Q: The target is a bacterial transposase IS200-like domain-containing protein: MPSVRISKELASGIYYLTFTVRNWYYIFDRHNRFQILADSLKYCQKNKGVKIYAYVFMINHLHLIASGYDMIGFVRDFKRHTSKEMQNNIIATELGVLRLFDLGNGKYEFWSRTNMPKMIESEEYIIQKINYVHANPVRRQYVKKPEDWMWSSANPDSDIVIEPLVL

The starting binder is an antibody Fv: VH: EVQLVESGGGLVQPGGSLRLSCAASGFPVSYANIHWVRQAPGKGLEWVASILPTLGITSYADSVKGRFTISADTSKNTAYLQMNSLRAEDTAVYYCARPGGPDGDALYFAYWGQGTLVTVSS VL: DIQMTQSPSSLSASVGDRVTITCRASQSIYDGVAWYQQKPGKAPKLLIYSASNLQSGVPSRFSGSRSGTDFTLTISSLQPEDFATYYCQQDFTSEITFGQGTKVEIK

Here is the predicted structure of the unmutated complex.
Amino acid sequence: MPSVRISKELASGIYYLTFTVRNWYYIFDRHNRFQILADSLKYCQKNKGVKIYAYVFMINHLHLIASGYDMIGFVRDFKRHTSKEMQNNIIATELGVLRLFDLGNGKYEFWSRTNMPKMIESEEYIIQKINYVHANPVRRQYVKKPEDWMWSSANPDSDIVIEPLVL
Amino acid sequence: EVQLVESGGGLVQPGGSLRLSCAASGFPVSYANIHWVRQAPGKGLEWVASILPTLGITSYADSVKGRFTISADTSKNTAYLQMNSLRAEDTAVYYCARPGGPDGDALYFAYWGQGTLVTVSS
Amino acid sequence: DIQMTQSPSSLSASVGDRVTITCRASQSIYDGVAWYQQKPGKAPKLLIYSASNLQSGVPSRFSGSRSGTDFTLTISSLQPEDFATYYCQQDFTSEITFGQGTKVEIK
């Protein structure tokens, strides 16, 4: 069963995307793993025409509001690249954790297979989703204010280029 | 296979103490978010407490703050609910639950234990 | 504290009936609602997450929807195994709250 399905018709719109670690394991908060996510997004902005309107990296998942010429290709390539980089990172830093992602037949699965991308169809809805994304670390008690979370487009020191919304 | 098994329920007098255990298998407790949800006889569900061990974050319902303490022992892959100063209204089946599914932000419980009954009566 | 007001508290229905259960949140919680089914002596079972998404393994006759702060669980054609108690839950904050429950009984 494919983990992400983005129709060809939807490839040109603005999408709300969620990428969740297999079995909800909380693993991003150490060993520079947030930076792996950020570096992969920056690569996709430069080389795959991806525009990011908002993001947040949580400890076991991330949310994106993004658009691009080939969102299907973006999702596939982002998941493949980050999965490999996380595997290498875990081998080097926390080898005992690797078995949580080893399916027992030589196969490694980092990301949850089920992901239901949602095209954003109104200006009101996109604003609501941006606010939701930015408030996520506060709702989960990571920080007290959205701007205090380093791995969010709400943080003024974010080094991921944020596309301005022209509504 | 994810499994959660509660134990430690029983009959206790008001003002007494009891410790519930939630033994987990199929995943390490240290990388998960564990919750307690209770249900008084013939009543609805009430969330009690949660722990996220990797960040040291705990949360409690107002009805139990100051009396209950949630903790985890990673070496035993077990979460605990220490219940002190028990009252009759704490009588309930106590479930251990864990979030799961494709929306990583949502705290909806895909995995539940069978429950353990706590009865507080004089 | 976010309150979830669920209605009705009970209903009687026949196999094949369309059943609708509602929850109202005391404030905006976006899509932060889940729905559960519980049978006597059993733990709750997740049906719907994020207001409208069907949990894996749950029959397609179950659906969820949102209109503002009003959330609805619908069973399009009630089956014998659907006689149970149903709960909504908000997960918008870490201090989770449930609705009071709706008992669906055979007529």
């Amino acid at each position: 069963m494919p983990s992400v399905r983005i129709s060809k018709e939807l490839a040109s719109g603005i999408y709300y995307l969620t990428f969740t670690v297999r079995n909800w394991y909380y693993i991003f908060d150490r060993h520079n793993r947030f930076q792996i996510l950020a570096d992969s997004l920056k690569y996709c902005q430069k080389n795959k025409g991806v525009k990011i309107y908002a993001y947040v990296f949580m400890i076991n998942h991330l949310h994106l509001i993004a658009s691009g010429y080939d969102m299907i290709g973006f999702v596939r390539d982002f998941k493949r690249h980050t999965s490999k980089e996380m595997q290498n990172n875990i081998i080097a830093t926390e080898l005992g954790v690797l078995r949580l992602f080893d399916l027992g037949n030589g196969k490694y699965e980092f990301w949850s297979r089920t992901n239901m991308p949602k095209m954003i169809e109104s200006e009101e809805y996109i604003i609501q989703k941006i606010n939701y994304v930015h408030a996520n670390p506060v709702r989960r008690q990571y920080v007290k204010k959205p701007e205090d979370w380093m791995w969010s487009s709400a943080n003024p020191d974010s080094d991921i280029v944020i596309e301005p919304l022209v509504l | 296979e994810v499994q959660l098994v509660e134990s430690g329920g029983g009959l206790v007098q008001p003002g007494g103490s009891l410790r519930l255990s939630c033994a987990a298998s199929g995943f390490p407790v240290s990388y998960a978010n564990i919750h307690w949800v209770r249900q008084a006889p013939g009543k609805g569900l009430e969330w009690v407490a949660s722990i996220l061990p990797t960040l040291g974050i705990t949360s409690y319902a107002d009805s139990v703050k100051g009396r209950f303490t949630i903790s985890a022992d990673t070496s035993k892959n077990t979460a605990y609910l220490q219940m002190n100063s028990l009252r009759a209204e704490d009588t309930a089946v106590y479930y251990c639950a864990r979030p799961g599914g494709p929306d990583g932000d949502a705290l909806y419980f895909a995995y539940w234990g069978q429950g353990t009954l706590v009865t507080v009566s004089s | 504290d976010i309150q979830m007001t669920q209605s009705p508290s009970s209903l009687s229905a026949s196999v094949g009936d369309r059943v609708t259960i509602t929850c109202r949140a005391s404030q905006s919680i976006y899509d932060g609602v889940a729905w559960y089914q519980q049978k006597p002596g059993k733990a709750p079972k997740l049906l719907i997450y994020s207001a409208s998404n069907l949990q894996s393994g749950v029959p397609s006759r179950f659906s969820g929807s949102r209109s503002g702060t009003d959330f609805t669980l619908t069973i399009s054609s009630l089956q014998p195994e659907d006689f149970a108690t149903y709960y909504c839950q908000q997960d918008f904050t870490s201090e989770i709250t449930f609705g009071q429950g709706t008992k669906v009984e055979i007529k």

How does it sit?

A: Heavy-chain CDR-H1 and CDR-H2 meet the target around Tyr25, Tyr26 and Asp29, with CDR-H2 extending to Gln141 and Tyr142. CDR-H3 reaches Thr20, Trp24 and His61, and joins the light chain at target Tyr132, Arg139 and Arg140. Numbering is sequential along each chain. However plausible, all structures and binding effects here are computed, not measured.

Q: Heavy-chain Asp105 in CDR-H3 lies against target His61 and His63, hydrogen-bonds to Tyr132, Asn136 and Arg140, and forms a salt bridge with Arg139. Light-chain Asp31 grazes target Lys118. Would heavy-chain D105G with light-chain D31E strengthen the predicted grip?

A: Yes, predicted binding strengthens, and this variant becomes the current lead. Gly105 bonds through its backbone to target Tyr132 and Arg140, while the longer Glu31 reaches Lys129 for a salt bridge. Contacts with target Met116 appear, though hydrogen bonds elsewhere are lost. Glycine may let the loop settle more comfortably, but either mutation could be responsible.

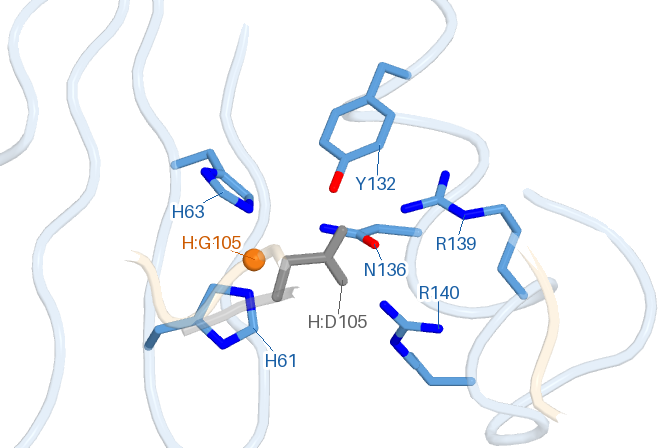
Heavy-chain D105G near target Tyr132, Arg139 and Arg140, with the old side chain gray, the new orange and target residues blue. In every panel, a dashed line is a polar contact in that particular model; the text goes by what most predictions agree on, which may be fewer bonds.

Q: Light-chain Tyr30 in CDR-L1 rests against target Gln128 and Tyr132. What's the binding outcome of Y30T?

A: No meaningful shift is predicted, so the current lead stays. Threonine only brushes Tyr132, while heavy-chain Thr54 regains a hydrogen bond to target Asp29. The ring seems dispensable.

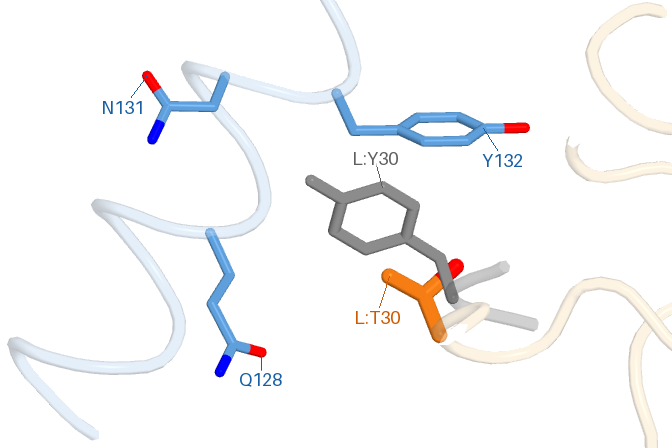
Light-chain Y30T beside target Gln128, Asn131 and Tyr132.

Q: Heavy-chain Tyr31 in CDR-H1 nestles among target Tyr25, Arg30, Val97 and Leu100, bonding to Glu94 and the Tyr26 backbone. Light-chain framework Tyr49 touches target Met116. Is weaker binding predicted for heavy-chain Y31D with light-chain Y49F?

A: Yes, far weaker binding is predicted, with no reliable placement on the target. Aspartate would leave a partly hydrophobic site unfilled and bring negative charge near Glu94. That seems more disruptive than losing the Tyr49 hydroxyl, though the two aren't separated.

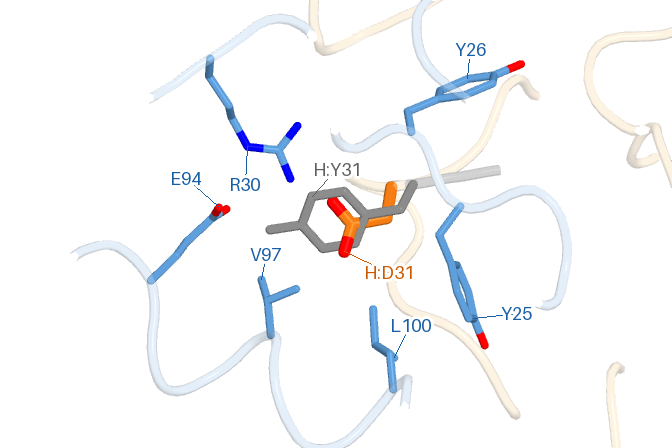
Heavy-chain Y31D among target Tyr25, Glu94, Val97 and Leu100.

Q: Heavy-chain Asp103 touches target Met116. Light-chain Phe92 in CDR-L3 leans on target Arg139 and bonds to it through its backbone. Would heavy-chain D103L with light-chain F92E tighten the modelled hold?

A: No, the modelled grip weakens. Leu103 meets target Thr114 instead, Glu92 hardly reaches Tyr132 or Arg139, and heavy-chain Gly105 loses its bond to Tyr132. Despite its charge, glutamate forms no salt bridge with Arg139, so a flat ring may suit that spot better; the leucine could also be responsible.

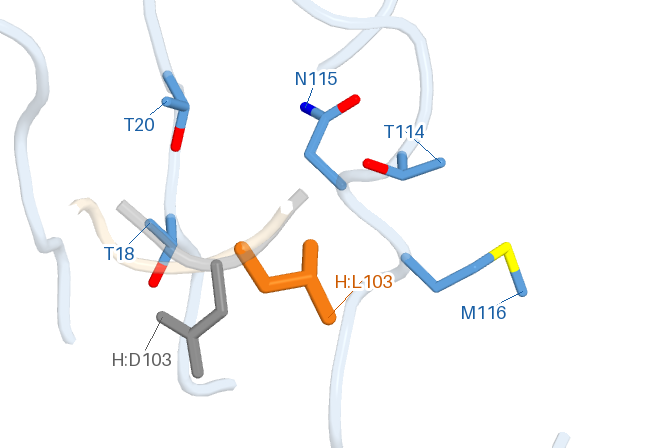
Heavy-chain D103L near target Thr114, Asn115 and Met116.

Q: Light-chain Asp91 bonds through its backbone to target Arg140, and heavy-chain Tyr31 still sits between target Tyr25 and Val97. How does heavy-chain Y31N with light-chain D91N affect binding?

A: A large reduction is predicted, and the binding arrangement becomes uncertain. Neutral asparagine fares poorly here as aspartate did, suggesting that the tyrosine's bulk matters. Removing the light-chain charge near Arg140 may contribute too.

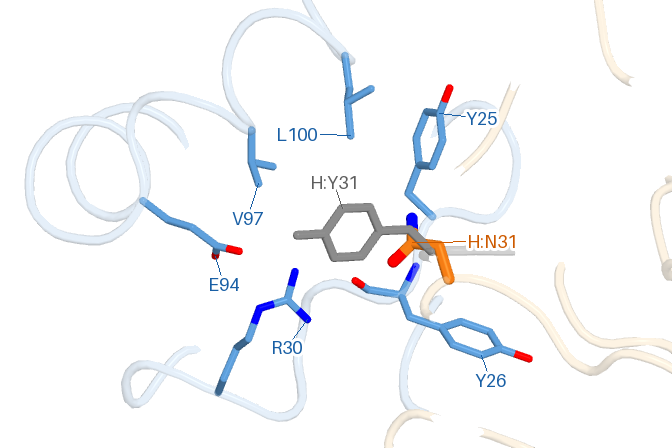
Heavy-chain Y31N among target Tyr25, Arg30, Glu94 and Val97.

Q: Heavy-chain Ile57 in CDR-H2 lies against target Gln141 and Tyr142. Is I57H expected to bind less well than the current lead?

A: Yes, weaker binding is expected. Histidine keeps Tyr142 but loses Gln141, as do heavy-chain Ser59 and light-chain Ser94. The branched, nonpolar isoleucine probably helps seat that target loop.

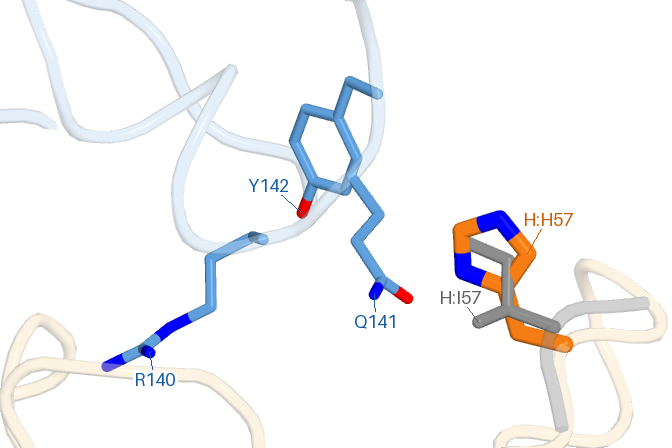
Heavy-chain I57H beside target Arg140, Gln141 and Tyr142.

Q: Heavy-chain Gly105 makes backbone hydrogen bonds to target Tyr132 and Arg140. Would G105Y strengthen the computed grip?

A: No, the predicted grip is much weaker, and no dependable complex emerges. This position has held aspartate and glycine, so a bulky ring probably exceeds the available room.

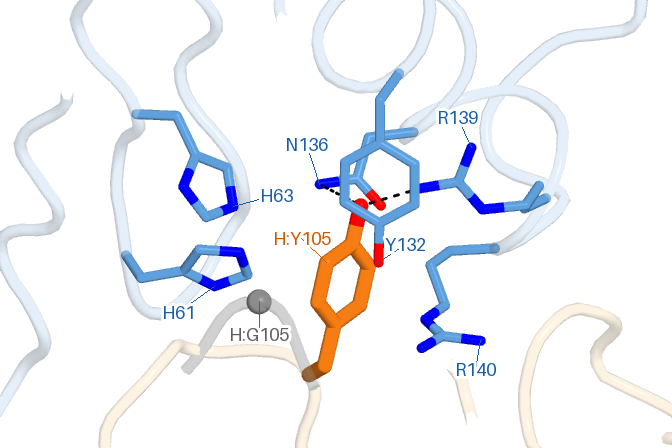
Heavy-chain G105Y near target His61, Tyr132 and Arg140.

Q: Heavy-chain Phe27 skims target Tyr25, and heavy-chain Gly104 bonds through its backbone to target Thr20 and His61. What's the outcome of F27L with G104Y?

A: Computed binding drops sharply, leaving the binder's position unresolved. Tyrosine may crowd a close backbone approach, while leucine could alter how CDR-H1 folds.

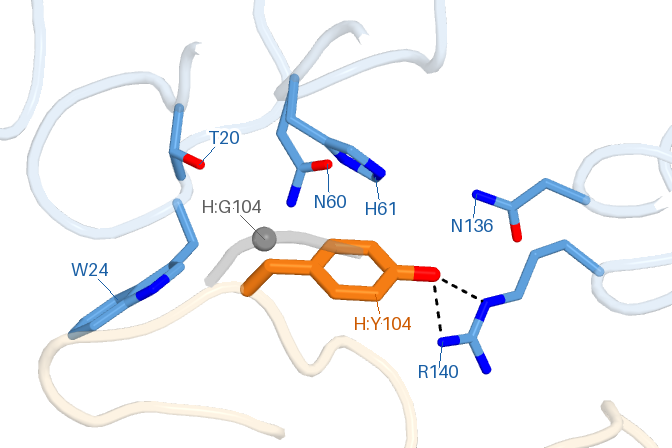
Heavy-chain G104Y near target Thr20, Trp24 and His61.

Q: Heavy-chain Ala32 lightly touches target Tyr26, and heavy-chain Asn33 sits against it. Is weaker binding expected from A32V with N33M?

A: Yes, weaker binding is predicted. Val32 meets target Tyr25 and Met33 keeps Tyr26, but heavy-chain Thr54 loses Tyr26, and hydrogen bonds to target Gln141 and Tyr132 disappear. The added bulk may nudge neighboring loops out of place.

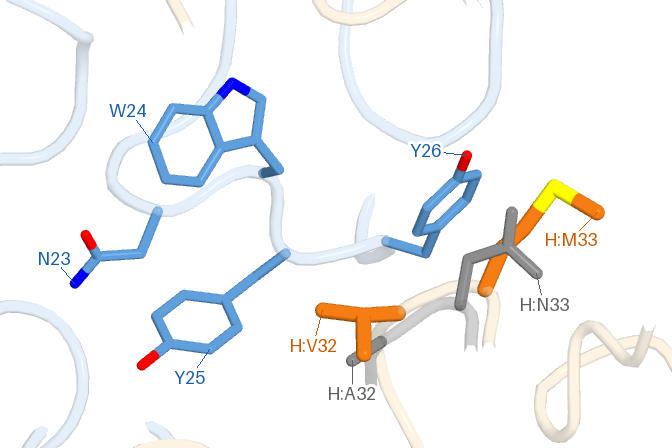
Heavy-chain A32V and N33M beside target Trp24, Tyr25 and Tyr26.

Q: With heavy-chain Asp103 against target Met116 and heavy-chain Gly104 bonded to target Thr20 and His61, would D103T with G104H improve the predicted hold?

A: No, the modelled hold weakens greatly, without a trustworthy structure. Another ring replacing Gly104 again suggests crowding, although the threonine's share is unknown.

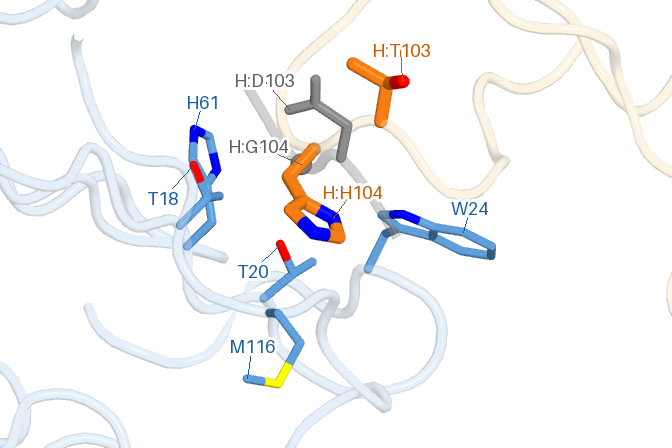
Heavy-chain G104H and D103T near target Thr20, His61 and Met116.

Q: Heavy-chain Tyr108 grazes target Trp24. What follows from Y108H together with heavy-chain D103L, at the Met116 contact?

A: A large reduction is predicted, with no clear docking arrangement. The earlier variant containing Leu103 still docked, so Tyr108 may support the shape of CDR-H3. Its slight target contact doesn't explain the result.

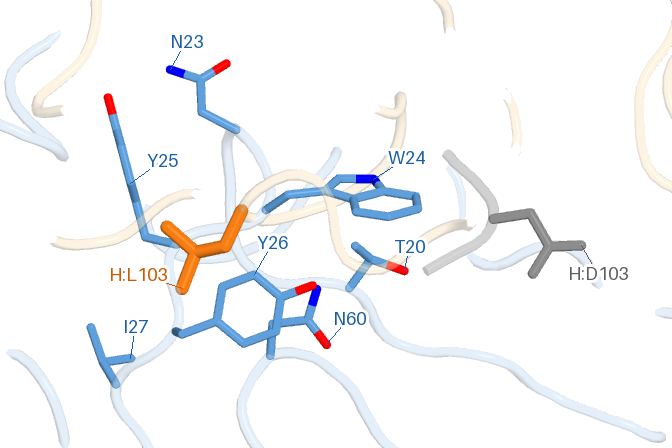
Heavy-chain D103L, with the variant laid onto the earlier design's pose, and target Thr20, Trp24 and Tyr26.

Q: Heavy-chain Asn33 rests on target Tyr26. Is N33F alone predicted to bind less well?

A: Yes, much weaker binding is expected, and the binder finds no convincing position. Aromatic rings can stack, but only given space. Together with the methionine variant, this suggests a compact residue fits best.

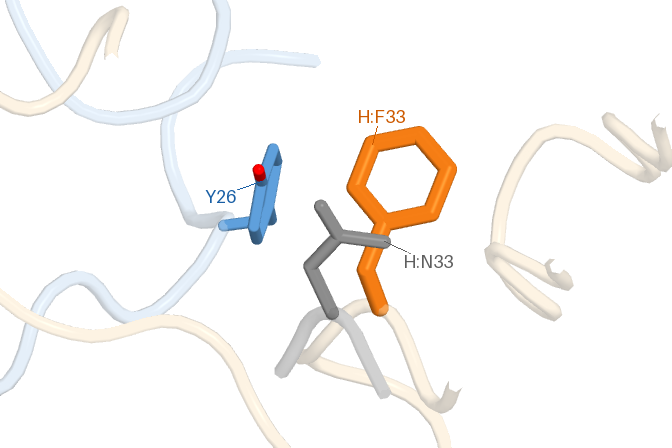
Heavy-chain N33F beside target Tyr26.

Q: Heavy-chain Leu107 brushes target Trp24 and Arg140, and heavy-chain Phe27 brushes target Tyr25. Would F27L with L107F strengthen the modelled grip?

A: No, the predicted grip weakens severely, and the placement is unreliable. Both variants carrying F27L fare badly, so Phe27 may brace its loop, but the larger ring at 107 could also clash.

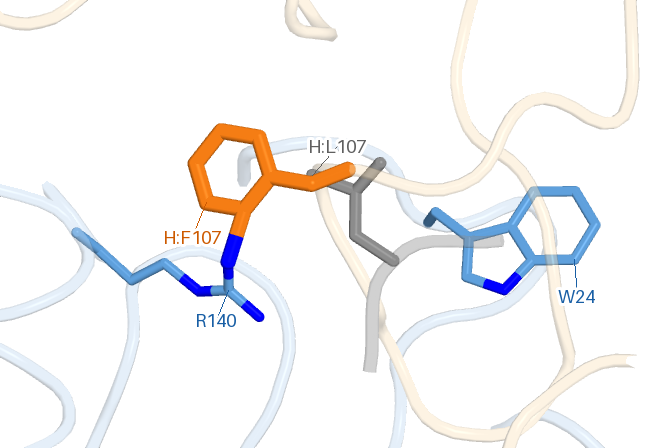
Heavy-chain L107F near target Trp24 and Arg140.

Q: Heavy-chain Leu55 in CDR-H2 contacts target Asp29, Ile59 and Tyr142. Heavy-chain Ala106 skims target Trp24, Tyr132 and Arg140. What's the binding outcome of L55R with A106G?

A: An improvement is predicted, making this the current lead. Arg55 forms a salt bridge with Asp29 and still lies against Ile59, while Gly106 stays lightly in touch with Trp24 and Arg140. Light-chain Phe92 and Ser94 regain hydrogen bonds to target Arg140 and Arg139. Arginine plausibly suits this mixed acidic and nonpolar patch, though glycine's flexibility may also help.

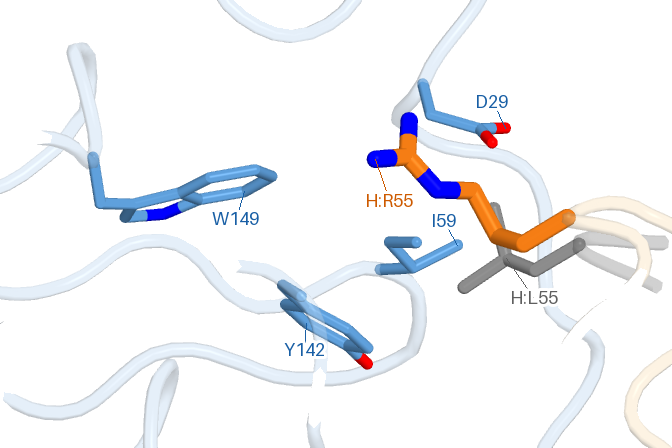
Heavy-chain L55R near target Asp29, Ile59 and Tyr142.

Q: Heavy-chain Asp103 now only grazes target Thr18, Thr20 and Trp24, while heavy-chain Gly104 bonds to target Thr20 and His61. Is weaker binding expected from D103F with G104Y?

A: Yes, far weaker binding is predicted. The binder shifts: Phe103 meets target Thr114 and Asn115, Tyr104 makes only glancing contacts, and its bonds are gone, along with backbone bonds from neighbors to Arg140. The rings probably displace the loop tip.

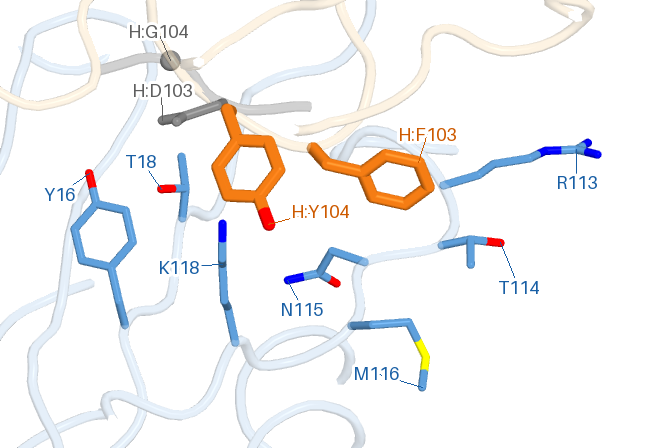
Heavy-chain G104Y and D103F, with the old binder laid onto the new pose, near target Thr18, Thr114 and Asn115.

Q: Heavy-chain Leu107 now lies against target Arg140. Would L107E tighten the computed hold?

A: Yes, the predicted hold tightens, giving a new current lead. The binder shifts, and Glu107 hydrogen-bonds to target Trp24 and Tyr26 rather than pairing with Arg140. CDR-H3 trades its backbone bonds to Thr20 for one to Asn23, and heavy-chain Gly106 takes over bonding to Trp24. Glutamate likely helps by accepting hydrogen bonds from those aromatic residues, which leucine cannot do.

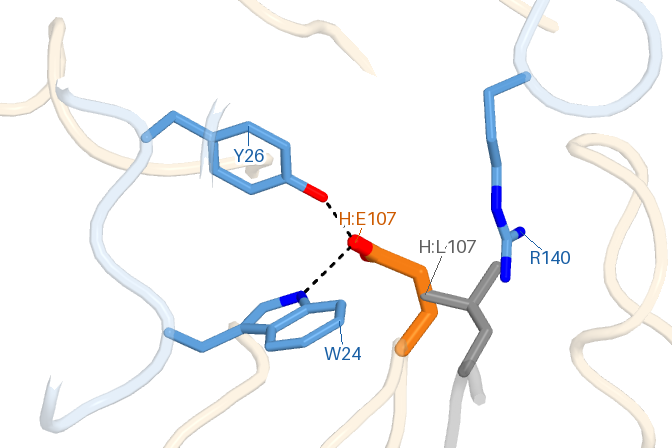
Heavy-chain L107E near target Trp24, Tyr26 and Arg140.

Q: Which design comes out best overall?

A: The one carrying heavy-chain L55R, D105G, A106G and L107E with light-chain D31E: VH: EVQLVESGGGLVQPGGSLRLSCAASGFPVSYANIHWVRQAPGKGLEWVASILPTRGITSYADSVKGRFTISADTSKNTAYLQMNSLRAEDTAVYYCARPGGPDGGGEYFAYWGQGTLVTVSS VL: DIQMTQSPSSLSASVGDRVTITCRASQSIYEGVAWYQQKPGKAPKLLIYSASNLQSGVPSRFSGSRSGTDFTLTISSLQPEDFATYYCQQDFTSEITFGQGTKVEIK

It is predicted to bind far better than the start, with a confidently modelled interface. The salt bridges first made by heavy-chain Arg55 and light-chain Glu31 are absent from this model, although light-chain Asp91 forms one with target Arg140.

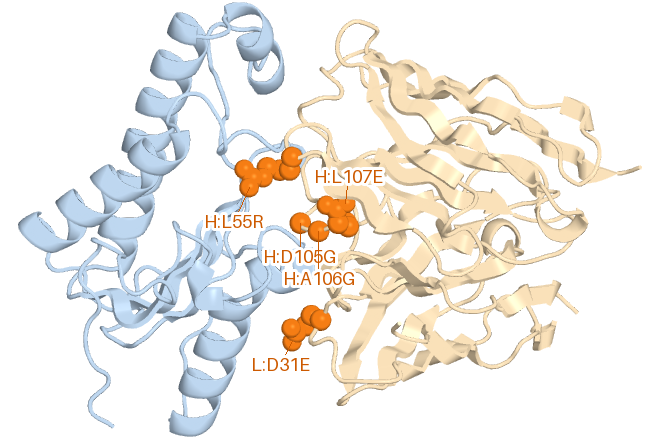
The final complex, with the target pale blue, the binder pale orange and side chains differing from the start as orange spheres.

Q: What does this target want from a binder?

A: The predictions favor covering two patches, target Asn23 to Arg30 and Arg139 to Tyr142. For the first, they favor heavy-chain tyrosine at 31, compact asparagine at 33 and a hydrogen-bond acceptor, glutamate, at 107. For the second, they favor nonpolar heavy-chain Ile57 and, less certainly, acidic Asp91 and aromatic Phe92 in the light chain. Heavy-chain Arg55 and glycines at 104 to 106 also appear suitable, though their benefits aren't isolated. Light-chain 30 tolerates a smaller residue.

They disfavor rings at heavy-chain 33 and 105, and histidine at 57. On evidence from paired mutations, they also disfavor rings at heavy-chain 104, small polar residues at 31, and replacing Phe27 or Tyr108.